# Minibinder variants against a Rhodocyclales response regulator

The target is a response regulator transcription factor from Rhodocyclales, or possibly one domain of it. Its site is a mostly helical, hydrophobic patch with a polar rim.

Target sequence: MRVLLAAPEEAQAGPMASVLQGSADIELAGWTDSESRAMQLFFLLDPDVTVLDWRVSVSEPARLVGLLKRVAPYARIVCVVPAPDSMPARAARALGADEVVTCEALPELLHAWAAARGHTP

Starting binder, 71 residues: HISEEEVRRLLRKVLRKKGLKRVSKRFIDRTLEVGGEFIDAAGYSPEMDEEDKENLMSNIVDFVYKHRGNR

Binder helices 2 and 3 cover target M39, F43, L67 and V71, which are bordered by target S36, D46, R63 and R70. All structures and binding effects here are computed, not measured. Each design is made from, and compared with, the best so far, called the template.

Design 1. F38R replaces a helix 2 phenylalanine that lies against target M39, F43, L64, L67, L68 and V71. The predicted effect on binding is strongly detrimental. No reliable pose emerges, probably because this hydrophobic patch cannot accommodate a charge.

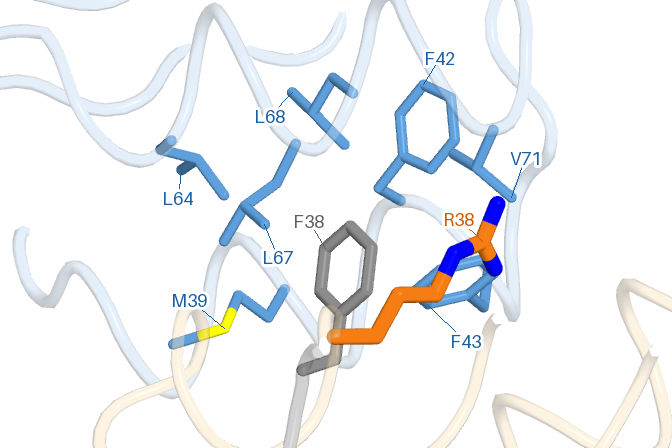
F38R, laid onto the template's pose, near target M39, F43, L67 and V71, with the old side chain gray, the new one orange and target residues blue. Each close-up shows one of several predicted models, with close polar atoms joined by dashes; a bond that most other predictions lack is treated as absent in the text.

Design 2. P46D replaces a loop proline that only grazes target V58. The variant shows greatly improved predicted binding and becomes the template. Binder D46 hydrogen-bonds to target S36, a bond that proline's side chain cannot make and a likely source of the gain. Elsewhere, binder R30, A41 and A42 gain contacts with target R70, R63 and S36, respectively, while binder D40 and L56 lose theirs with target R63 and M39.

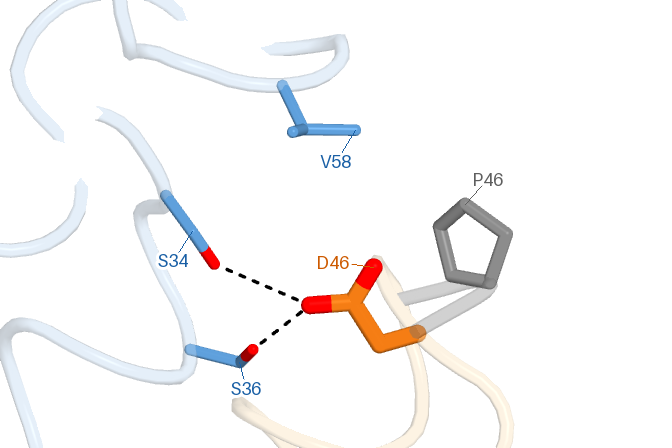
P46D beside target S34, S36 and V58.

Design 3. F63M replaces a helix 3 ring resting on target F42, F43 and D46. Should it be adopted, the target is expected to be held far more weakly. The binder cannot be placed with confidence, which suggests that flexible methionine is no substitute for a flat aromatic face.

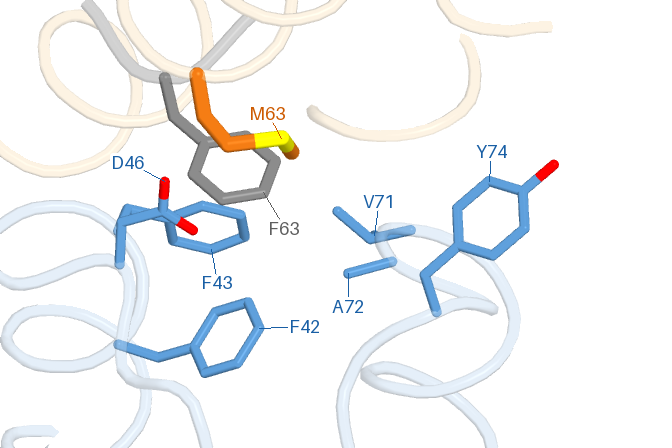
F63M near target F42, F43 and D46.

Design 4. G43S alters a helix 2 glycine with no persistent target contact. The predicted effect is neutral, and the template stays. Serine also remains off the target, which may explain the result. At target R63, a salt bridge from binder D40 replaces the backbone hydrogen bond from binder A41.

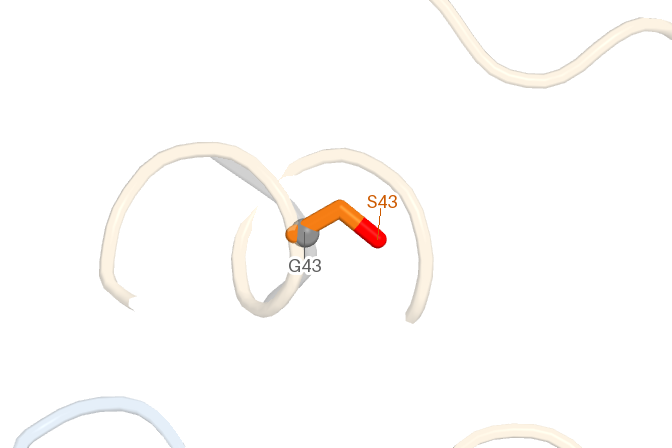
G43S, with no target residue close enough to draw.

Design 5. E37Y replaces a helix 2 glutamate that forms a salt bridge with target R70. The variant shows sharply reduced predicted binding. Tyrosine lies against target L67 and R70 and hydrogen-bonds to the latter, but this apparently does not make up for the charge pair. Binder A41 and A42 also lose contacts with target R63 and S36.

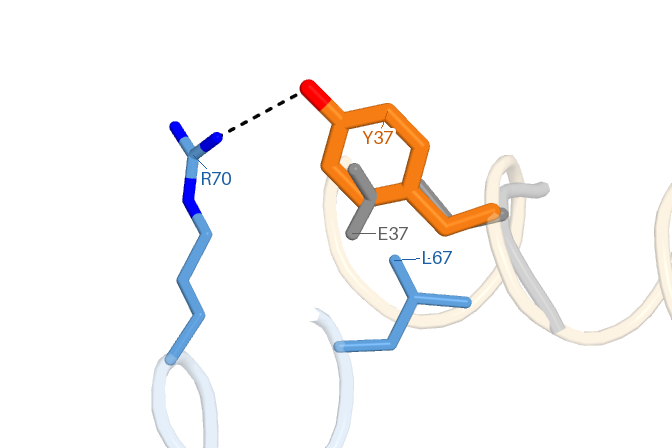
E37Y beside target L67 and R70.

Design 6. V34W+F63Q changes a helix 2 valine touching target F43 and V71, and the helix 3 ring on target F42, F43 and D46. With both mutations, the target is predicted to be held much more weakly. No dependable pose results. Losing the ring may suffice, as in design 3, although tryptophan could also crowd the interface.

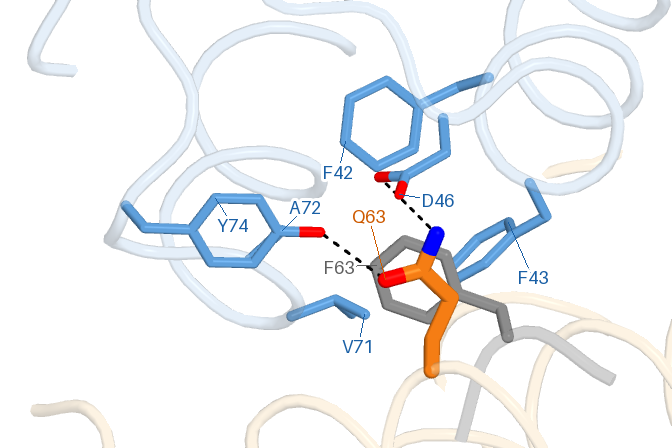
F63Q near target F42, F43 and D46.

Design 7. F38R is now made on the template carrying P46D, where the phenylalanine contacts target M39, F43, L67, L68 and V71. The computed effect is again strongly detrimental. The pose is uncertain, suggesting that the added loop contact cannot offset a charge in the hydrophobic center.

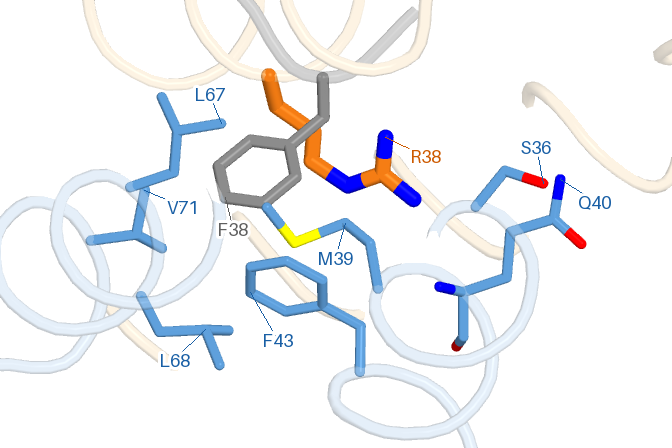
F38R near target M39, F43, L67, L68 and V71.

Design 8. V64L lengthens a helix 3 residue that has no steady contact with the target. The variant shows improved predicted binding and becomes the template. Leucine merely brushes target V71, so the contacts do not readily explain the gain.

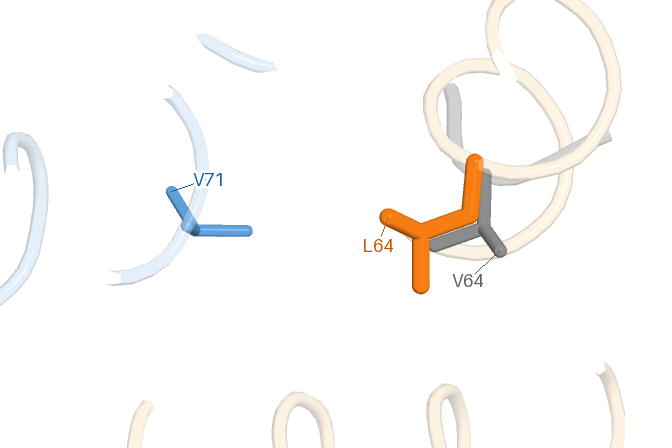
V64L beside target V71.

Design 9. L56Y replaces a helix 3 leucine lying against target Q40. Should it be adopted, the target is expected to be held more weakly. Tyrosine reaches target M39 and F43 as well as Q40, but binder A42 leaves target S36. The larger ring may shift how the binder sits.

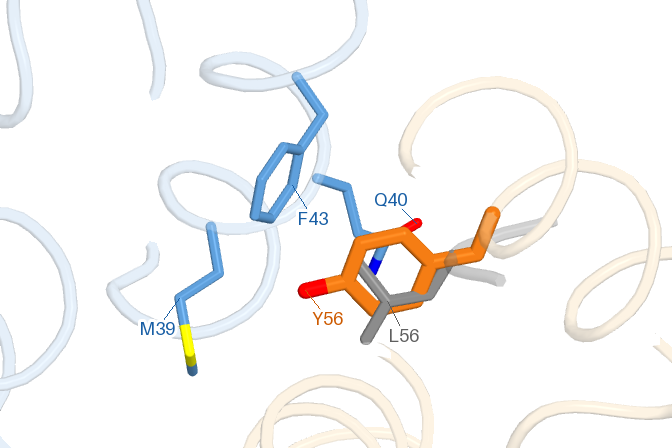
L56Y beside target M39, Q40 and F43.

Design 10. F38L+A41F changes the helix 2 ring on the hydrophobic patch and a nearby alanine that touches target M39 and bonds through its backbone to target R63. The predicted effect is detrimental. Leucine keeps only target M39 and F43, while the new phenylalanine reaches target E35, M39, R63, L64 and L67. Among other shifts, binder S45 and D46 lose hydrogen bonds to target R63 and S36. Moving the bulk may unsettle the polar rim, but neither mutation is tested alone.

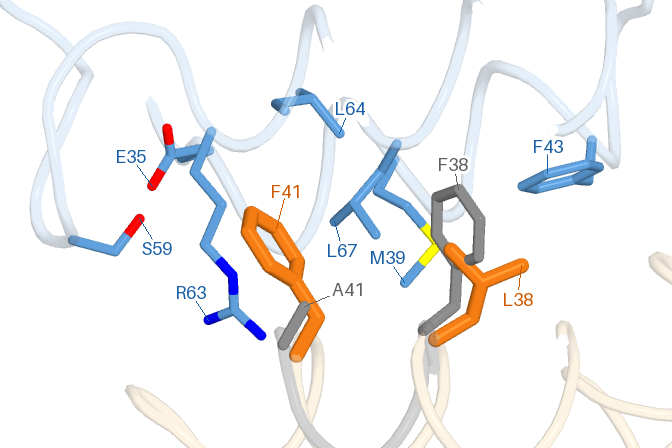
F38L+A41F near target E35, M39, F43, R63 and L67.

Design 11. F38Y adds a hydroxyl to the ring that contacts target M39, F43, L67, L68 and V71. The variant shows greatly reduced predicted binding. Tyrosine hydrogen-bonds to the backbone of target L67 and L68 but leaves V71, and binder A41 and S45 lose their bonds to target R63. Fitting a polar tip into this patch probably costs more than the new bonds return.

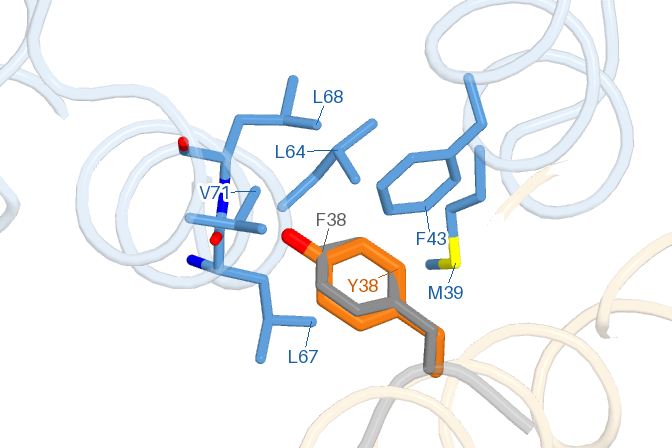
F38Y near target M39, F43, L67, L68 and V71.

Design 12. Y44E+R71Q replaces a helix 2 tyrosine resting on target S59 and R63, and the binder's last residue, which makes no lasting contact. With this pair, the target is predicted to be held more tightly, and both mutations enter the template. Binder E44 forms a salt bridge with target R63, while binder Q71 stays off the target. The charge pair is a plausible cause, though the two effects are not separated.

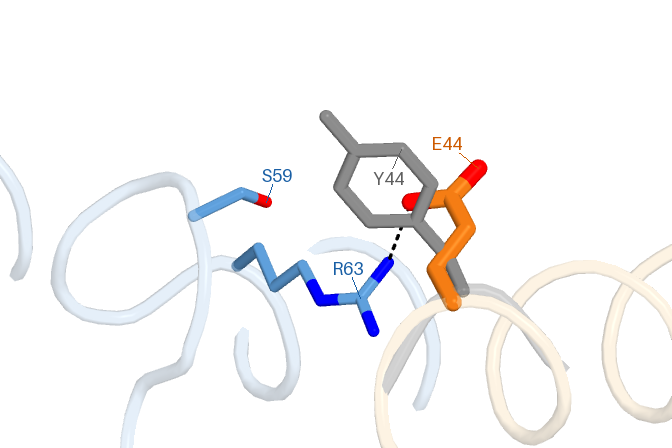
Y44E beside target S59 and R63.

Design 13. A42N enlarges a helix 2 alanine that sits against target S36. The modelled effect on binding is detrimental. Asparagine keeps that contact and hydrogen-bonds to target Q40 and the S36 backbone, while binder N59 loses its bond to the target Q40 backbone. The new bonds may not repay the cost of stripping water from the amide.

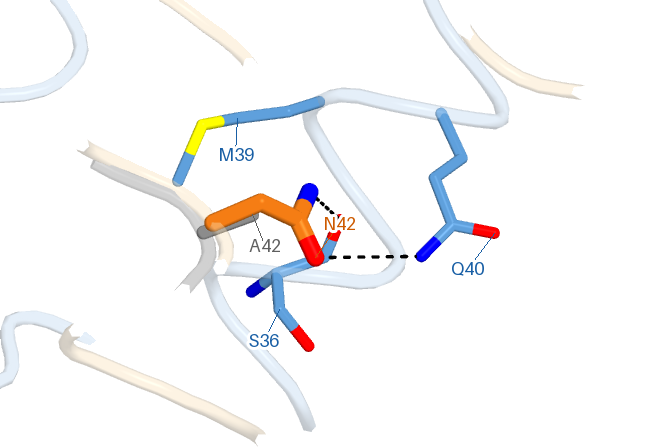
A42N beside target S36, M39 and Q40.

Design 14. E37F replaces the glutamate that touches target L67 and pairs with target R70. The variant shows reduced predicted binding. Phenylalanine finds no stable contact, and binder R30 loses its bond to the target R70 backbone. Together with design 5, this suggests that the position needs a negative charge more than a ring.

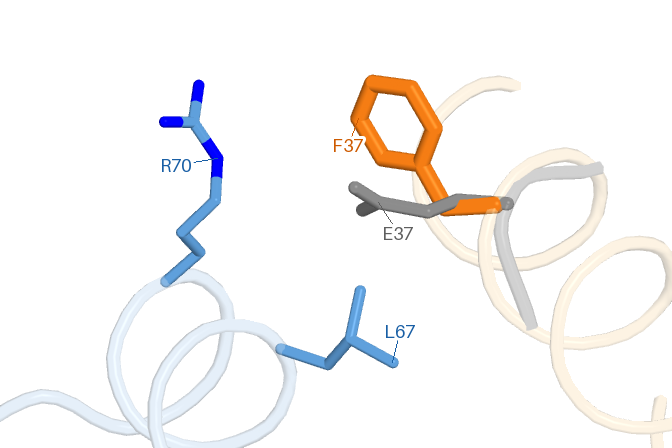
E37F near target L67 and R70.

Design 15. K66L replaces a helix 3 lysine that forms a salt bridge with target D46. Should it be adopted, the target is expected to be held about equally tightly, so the template stays. Leucine only skims target D46. The salt bridge seems to add little, perhaps because water competes for it.

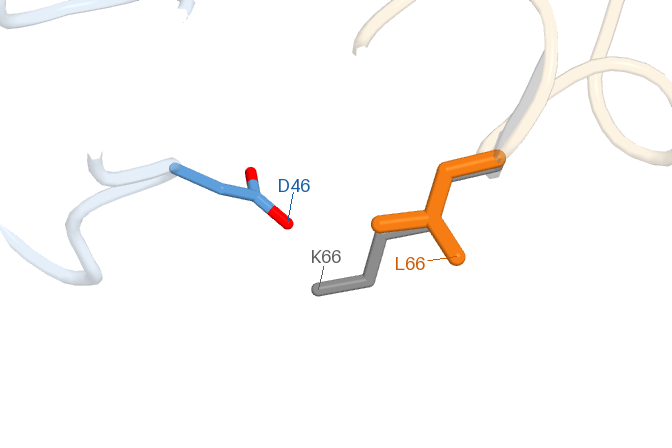
K66L beside target D46.

Design 16. N59A shortens a helix 3 asparagine that contacts target F43 and L44 and hydrogen-bonds to the target Q40 backbone. The predicted effect is neutral, and the mutation is not kept. Alanine retains the packing without the hydrogen bond, which therefore appears dispensable.

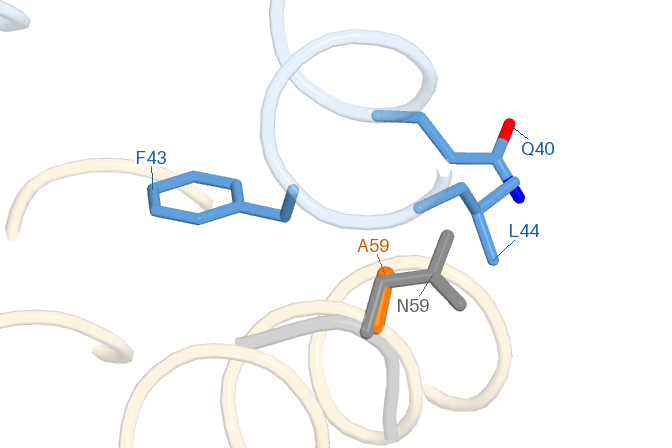
N59A beside target Q40, F43 and L44.

Design 17. D52E extends a helix 3 aspartate in marginal contact with target Q40. The variant shows essentially unchanged predicted binding and is not carried forward. Its backbone gains a hydrogen bond to target Q40 as binder N59 loses one, and neither bond seems to matter much.

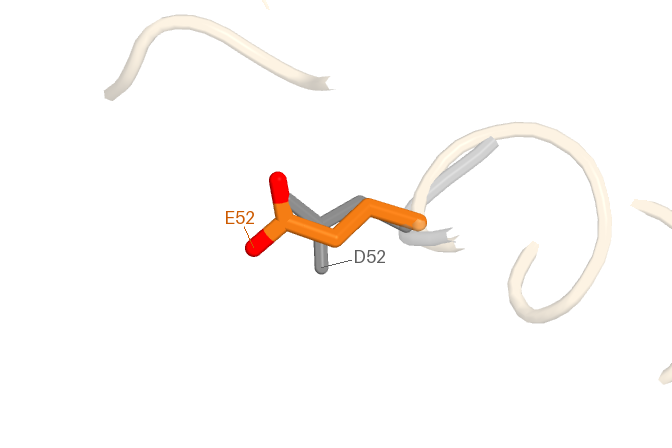
D52E, with no target residue close enough to draw.

The best design overall is design 12, which carries Y44E+P46D+V64L+R71Q. It is predicted to bind far better than the start, and its interface is modelled with confidence.

Final sequence: HISEEEVRRLLRKVLRKKGLKRVSKRFIDRTLEVGGEFIDAAGESDEMDEEDKENLMSNIVDFLYKHRGNQ

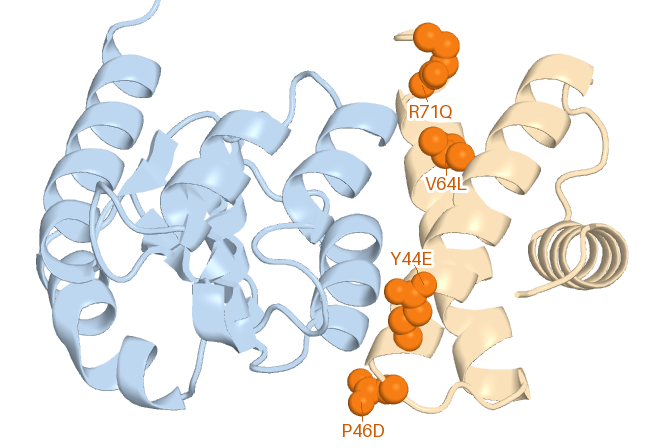
The final complex, with the target pale blue, the binder pale orange and the side chains that differ from the start as orange spheres.

The predictions favor a binder that covers the hydrophobic patch with phenylalanines at positions 38 and 63, flanked by nonpolar V34 and I60. Leucine is preferred to valine at binder position 64, for reasons the contacts leave unclear. At the rim, they favor acidic side chains: binder E37 facing target R70, binder D46 bonding to target S34 and S36, and probably binder E44 facing target R63. The polar contacts of binder N59 and K66 appear optional.

The predictions disfavor a charge or hydroxyl at binder position 38, loss of the ring at 63, aromatic residues at 37, and enlarging A42 to asparagine or L56 to tyrosine. Several of these changes add contacts yet weaken computed binding, so the size and chemistry of each side chain seem to matter more to this target than how many residues it touches.